Interviewer: The target is a pyridoxamine 5'-phosphate oxidase N-terminal domain-containing protein from Mucispirillum.

Target sequence: MINKEIKKFIEHNSILMLANIGLDGLPKIRPMITLGFFRETLWFAVTESKLVYQELQKDNNLELCSVILGRWIRIKGKAVFEYDKSIITHVLEHSDITDKFYKNKNETEENVKVFYIEIENGVLSDLERDLKIKF

Starting minibinder: MEKNEIYLGELKQKVEQYLFVADMYYNPKKEIIRILIGYLDFKKMKFTERNGGPYESTVDVSDTDFDLEQLKAVARQMSLGFISFVLPDLRK

Designer: Every structure and every effect on binding here comes from computation, not experiment.

Interviewer: The first mutant is F66V+V74I. The binder's loop residue F66 rests on target P31 and I33, and its helix residue V74 on target I15 and P31. What is the impact on binding?

Designer: Predicted binding strengthens, making this the current lead. V66 only grazes target F101, while I74 adds target I33 and binder D65 gains target F101 and Y102. Either substitution could be responsible.

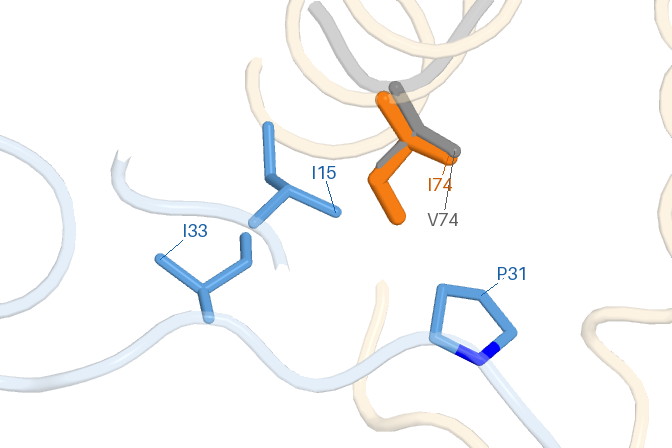
V74I beside target I15, P31 and I33, with the old side chain gray, the new one orange and target residues blue. Only one of the repeated predictions is pictured each time, with dashes for its possible hydrogen bonds; the text goes by what most predictions agree on, which may be fewer bonds.

Interviewer: Binder D63, in the loop, forms a salt bridge with target R30 and hydrogen-bonds to the backbone of target L51 and V52. Does D63V gain or lose affinity?

Designer: It loses a great deal of predicted affinity, and no reliable bound structure emerges. Valine's side chain can make neither interaction, which probably removes an anchor.

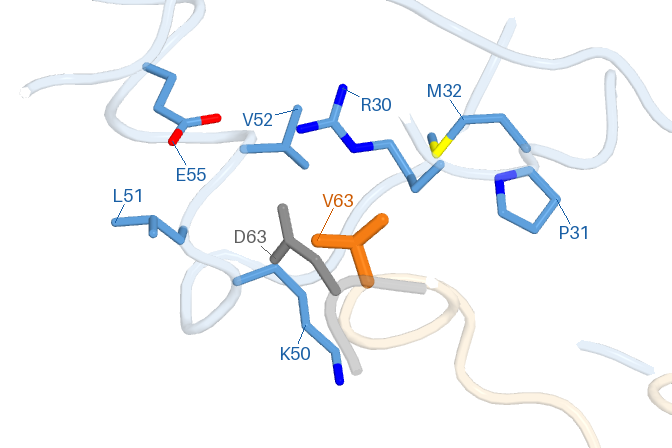
D63V with target R30, L51, V52 and their neighbors.

Interviewer: Binder I74 touches target I15, P31 and I33. Does reverting it with I74V weaken binding?

Designer: Yes, the prediction is weaker. Valine misses I33, so isoleucine's extra carbon seems useful for filling this hydrophobic patch.

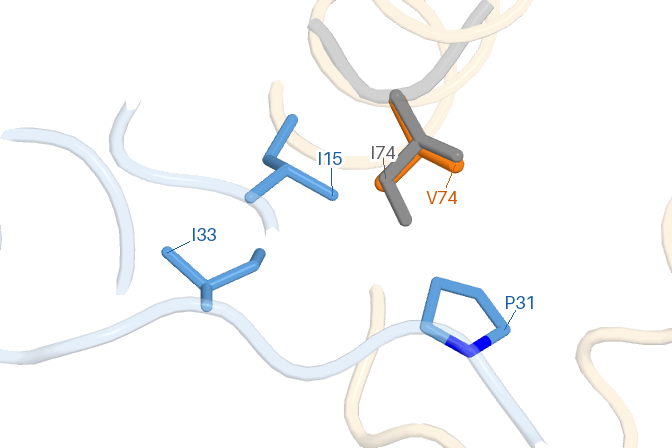
I74V against target I15, P31 and I33.

Interviewer: Binder D65 hydrogen-bonds to target T47 and Y102 and lies against K50 and F101. Binder Q70, on the helix, touches target I33 and F101 and bonds to the I97 backbone. What does D65M+Q70L do to affinity?

Designer: It lowers it sharply in the model. M65 touches only target K105, while L70 keeps I33 and F101. The lost hydrogen bonds are a plausible cause, but the blame can't be divided.

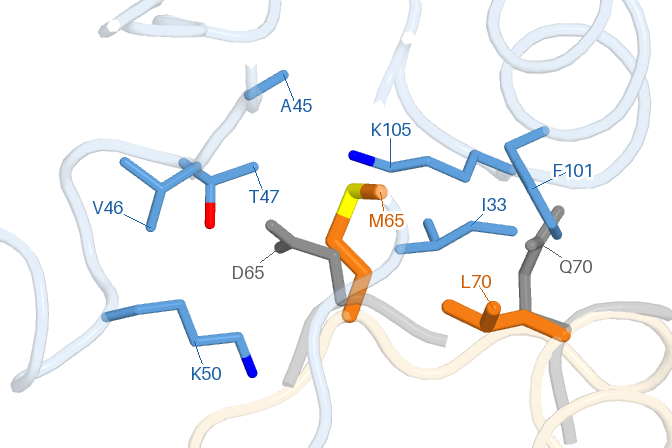
D65M+Q70L among target residues including I33, T47, K50, F101 and K105.

Interviewer: Binder V66 just brushes target F101. How does V66L affect binding?

Designer: Predicted strength falls steeply. Leucine finds no lasting contact, and binder D63 loses its salt bridge to target R30. The larger side chain may unsettle the loop.

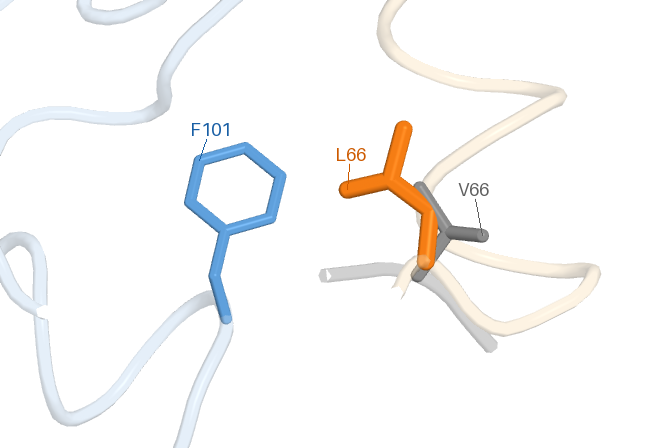
V66L near target F101.

Interviewer: Binder S62 makes a backbone hydrogen bond to target K50, and D63 holds target R30, L51 and V52. Is affinity gained or lost with S62P+D63A?

Designer: Much is lost in the prediction, and the binder's placement becomes uncertain. Proline restricts the backbone and alanine removes the carboxylate, so either could be at fault.

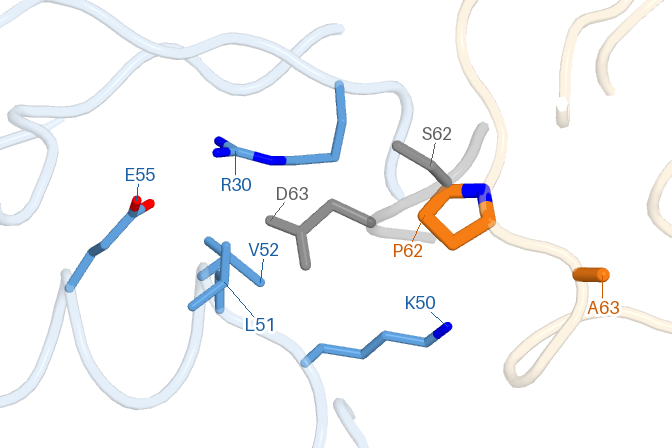
S62P+D63A laid onto the earlier design's pose, with target R30, K50, L51, V52 and E55.

Interviewer: Binder D65 bonds to target T47 and Y102. On the helix, binder Q77 bonds to target S66 and the backbone of S14 and I15. Is D65Q+Q77R a weaker binder?

Designer: Yes, far weaker by prediction, with no trustworthy complex. Both replacements are longer and change the charge, which may spoil closely fitted hydrogen bonds at either site.

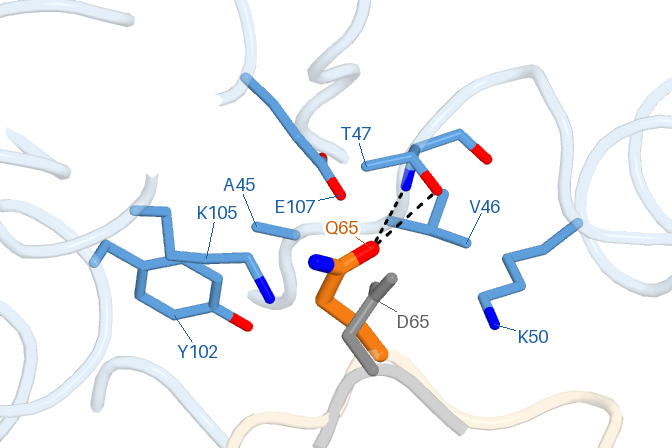
D65Q with target T47, K50, Y102 and nearby residues.

Interviewer: Back at binder D63, the partner of target R30, what does D63Y do?

Designer: It greatly lowers predicted affinity, leaving no convincing binding mode. Tyrosine can hydrogen-bond, but it is bulky and uncharged, probably a poor stand-in for a compact carboxylate.

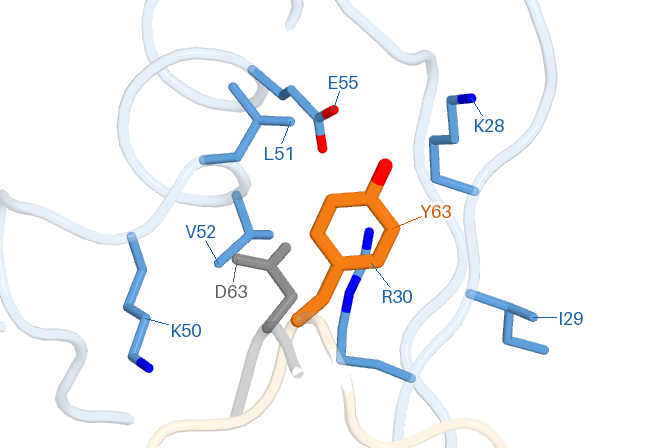
D63Y with target R30, L51, V52 and surrounding residues.

Interviewer: Binder Q70 lies on target I33 and F101 and bonds to the I97 backbone. What is the impact of Q70M?

Designer: Computed binding strength increases, and this becomes the current lead. Methionine gives up the hydrogen bond but keeps I33 and F101 and adds target T98, while binder A73 meets target I97. A flexible nonpolar chain seems to suit these largely hydrophobic surroundings.

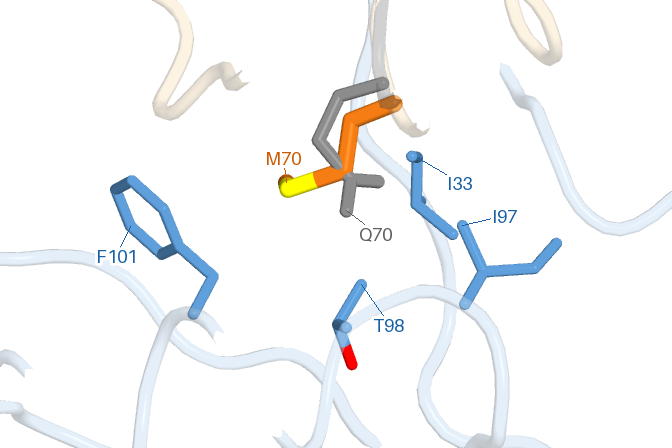
Q70M among target I33, I97, T98 and F101.

Interviewer: With M70 in place, binder V66 still only skims target F101. Does V66L gain or lose affinity now?

Designer: It again loses heavily in the prediction. Leucine has no stable partner, binder D65 loses its bond to target Y102, and M70 leaves target T98. That again suggests a disturbed loop.

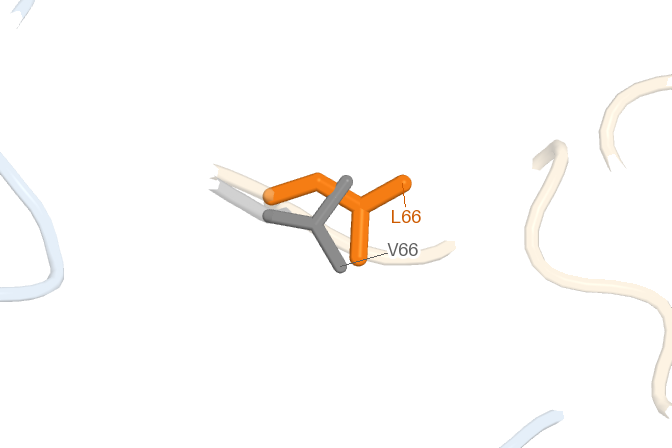
V66L, with no target residue close enough to be drawn.

Interviewer: Binder D65 bonds to target T47 and Y102, beside K50. Does D65A weaken binding?

Designer: Yes, greatly, according to the model. Alanine makes no persistent contact, and binder M70 and A73 slip off target T98 and I97. The aspartate appears to hold its neighbors in place too.

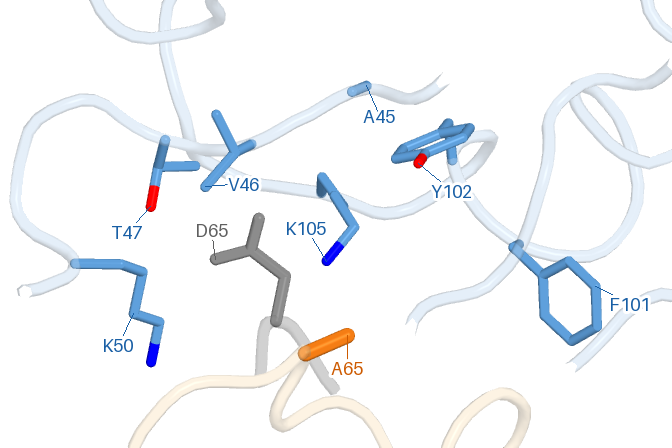
D65A with target T47, K50, F101, Y102 and adjacent residues.

Interviewer: Binder D63 pairs with target R30, and Q77 bonds to target S14, I15 and S66. What does D63W+Q77F do to affinity?

Designer: Predicted affinity plunges, and no dependable pose remains. Both polar groups give way to large rings. Earlier results suggest that losing D63 could suffice, so this says little about Q77.

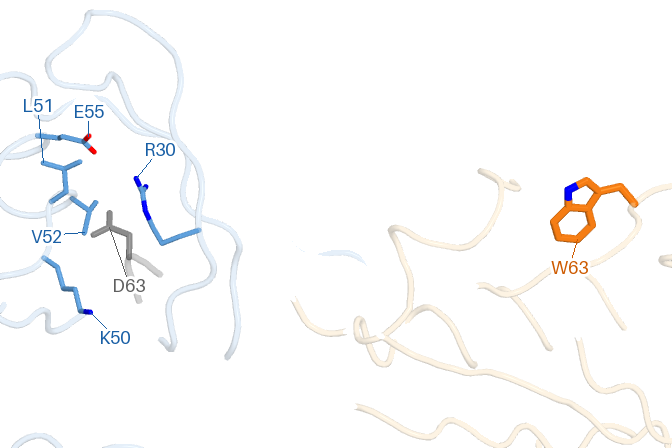
D63W laid onto the earlier design's pose, with target R30, K50, L51, V52 and E55.

Interviewer: Binder I74 still spans target I15, P31 and I33. How does I74V affect the current lead?

Designer: Modelled binding weakens. I33 is lost again, as are binder M70's contact with target T98 and binder A73's with target I97. Isoleucine may help seat this stretch of helix.

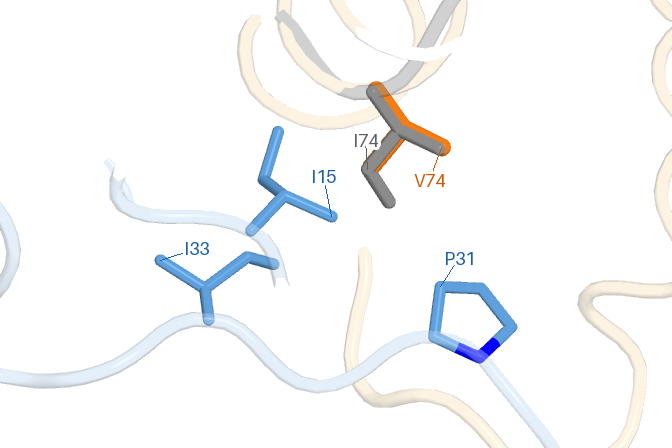
I74V next to target I15, P31 and I33.

Interviewer: V66F restores the binder's original residue where valine hardly reaches target F101. Is that a gain or a loss?

Designer: A large predicted loss. The ring regains target P31 and I33, but binder D63 loses its salt bridge to target R30 and its packing on V52. As with leucine, bulk here seems to cost the loop more important contacts.

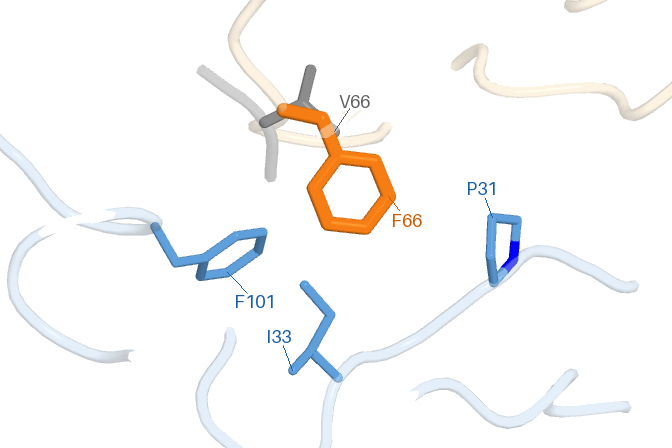
V66F with target P31, I33 and F101.

Interviewer: Binder D65 bonds to target T47 and Y102, and A73, on the helix, touches target I97. Is D65G+A73V weaker?

Designer: Yes, much weaker as computed, without a credible docked structure. Glycine removes the bonding side chain, which could explain it, so valine's own effect stays unknown.

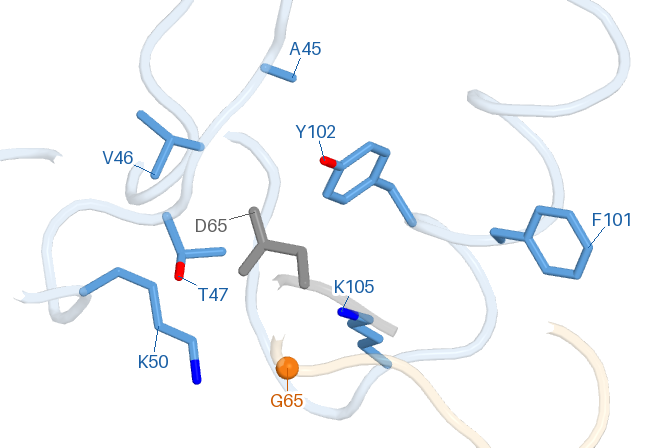
D65G with target T47, K50, Y102 and their neighbors.

Interviewer: Binder D60 sits on a strand, only just in reach of target R30 and P31. What does D60M do?

Designer: It cuts predicted affinity severely. Methionine is equally peripheral, yet binder D65, M70 and A73 lose target F101, T98 and I97, respectively. The contacts at position 60 don't explain this.

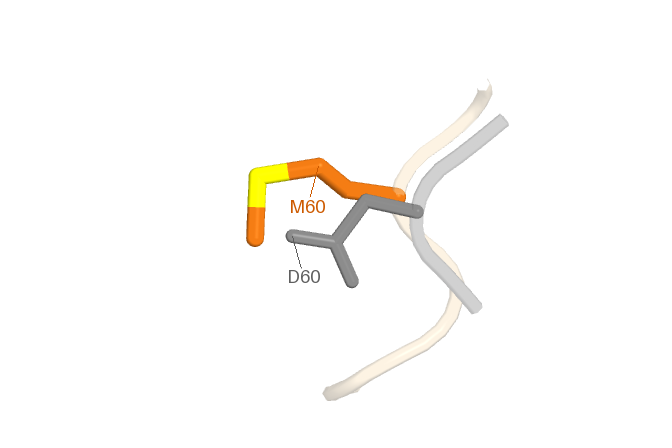
D60M, with no target residue near enough to be drawn.

Interviewer: Binder V66 grazes target F101, while Q77 bonds to target S14, I15 and S66. What is the impact of V66F+Q77F?

Designer: Predicted binding drops drastically, and the pose is unresolved. Phenylalanine cannot make glutamine's side-chain hydrogen bonds, but V66F is already very costly alone.

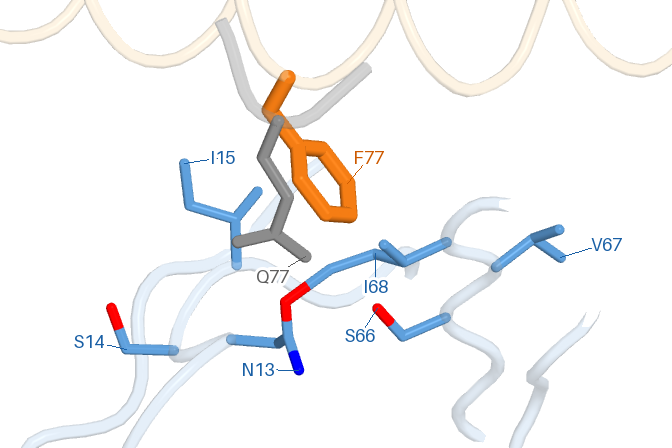
Q77F with target N13, S14, I15, S66, V67 and I68.

Interviewer: Binder D60 lightly touches target R30 and P31, and I74 covers target I15, P31 and I33. Does D60E+I74V gain or lose affinity?

Designer: It loses a lot in the model. E60 brushes only P31, and V74 misses I33. I74V alone costs less, hinting that even a longer acid is unwelcome at position 60.

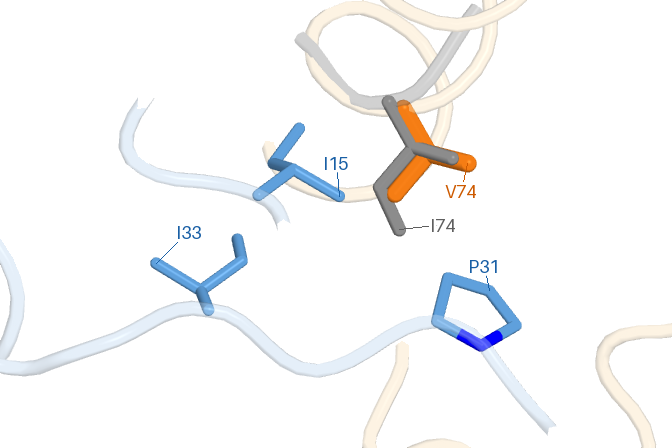
I74V alongside target I15, P31 and I33.

Interviewer: Binder D65 bonds to target T47 and Y102 and lies against K50 and F101. Does D65N weaken binding?

Designer: Yes, it is predicted to be weaker, though less so than with alanine. Asparagine keeps the T47 bonds but loses the Y102 bond and the F101 contact. Its similar shape probably preserves part of the fit, while the negative charge may matter beside K50.

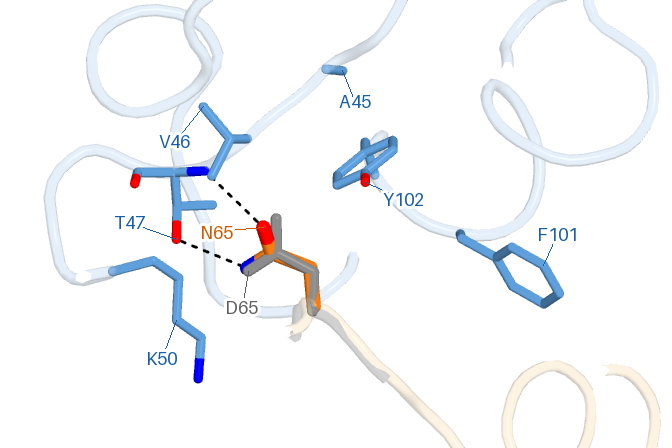
D65N with target T47, K50, F101, Y102 and nearby residues.

Interviewer: Which design is best overall?

Designer: The one carrying F66V+Q70M+V74I. Its predicted binding is far stronger than the starting design's, and its modelled interface is confident.

Final sequence: MEKNEIYLGELKQKVEQYLFVADMYYNPKKEIIRILIGYLDFKKMKFTERNGGPYESTVDVSDTDVDLEMLKAIARQMSLGFISFVLPDLRK

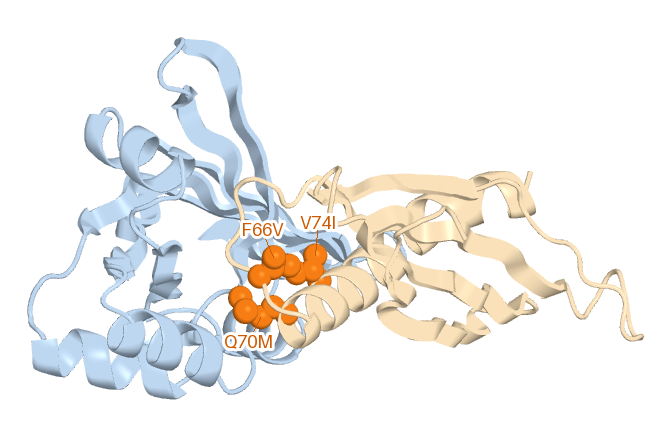
The whole final complex, with the target pale blue, the binder pale orange and side chains that differ from the start as orange spheres.

Interviewer: What does this target want from a binder?

Designer: The predictions favor two aspartates in the binder's loop: D63 for target R30 and the L51 and V52 backbone, and D65 for target T47 and Y102. On the binder's helix, they favor nonpolar side chains with enough reach: M70 against target I33, T98 and F101, and I74 across target I15, P31 and I33.

Binder Q77 supplies hydrogen bonds to target S14, I15 and S66 and looks worth keeping, though it is never changed alone. Further along, binder L80, I83 and S84 meet target L69, and R91 pairs with target E128, but their importance is untested.

The predictions also favor a small valine at binder position 66 and aspartate at 60, although both scarcely touch the target. They argue against enlarging those residues, shortening I74 or replacing either anchoring aspartate, even D65 with asparagine.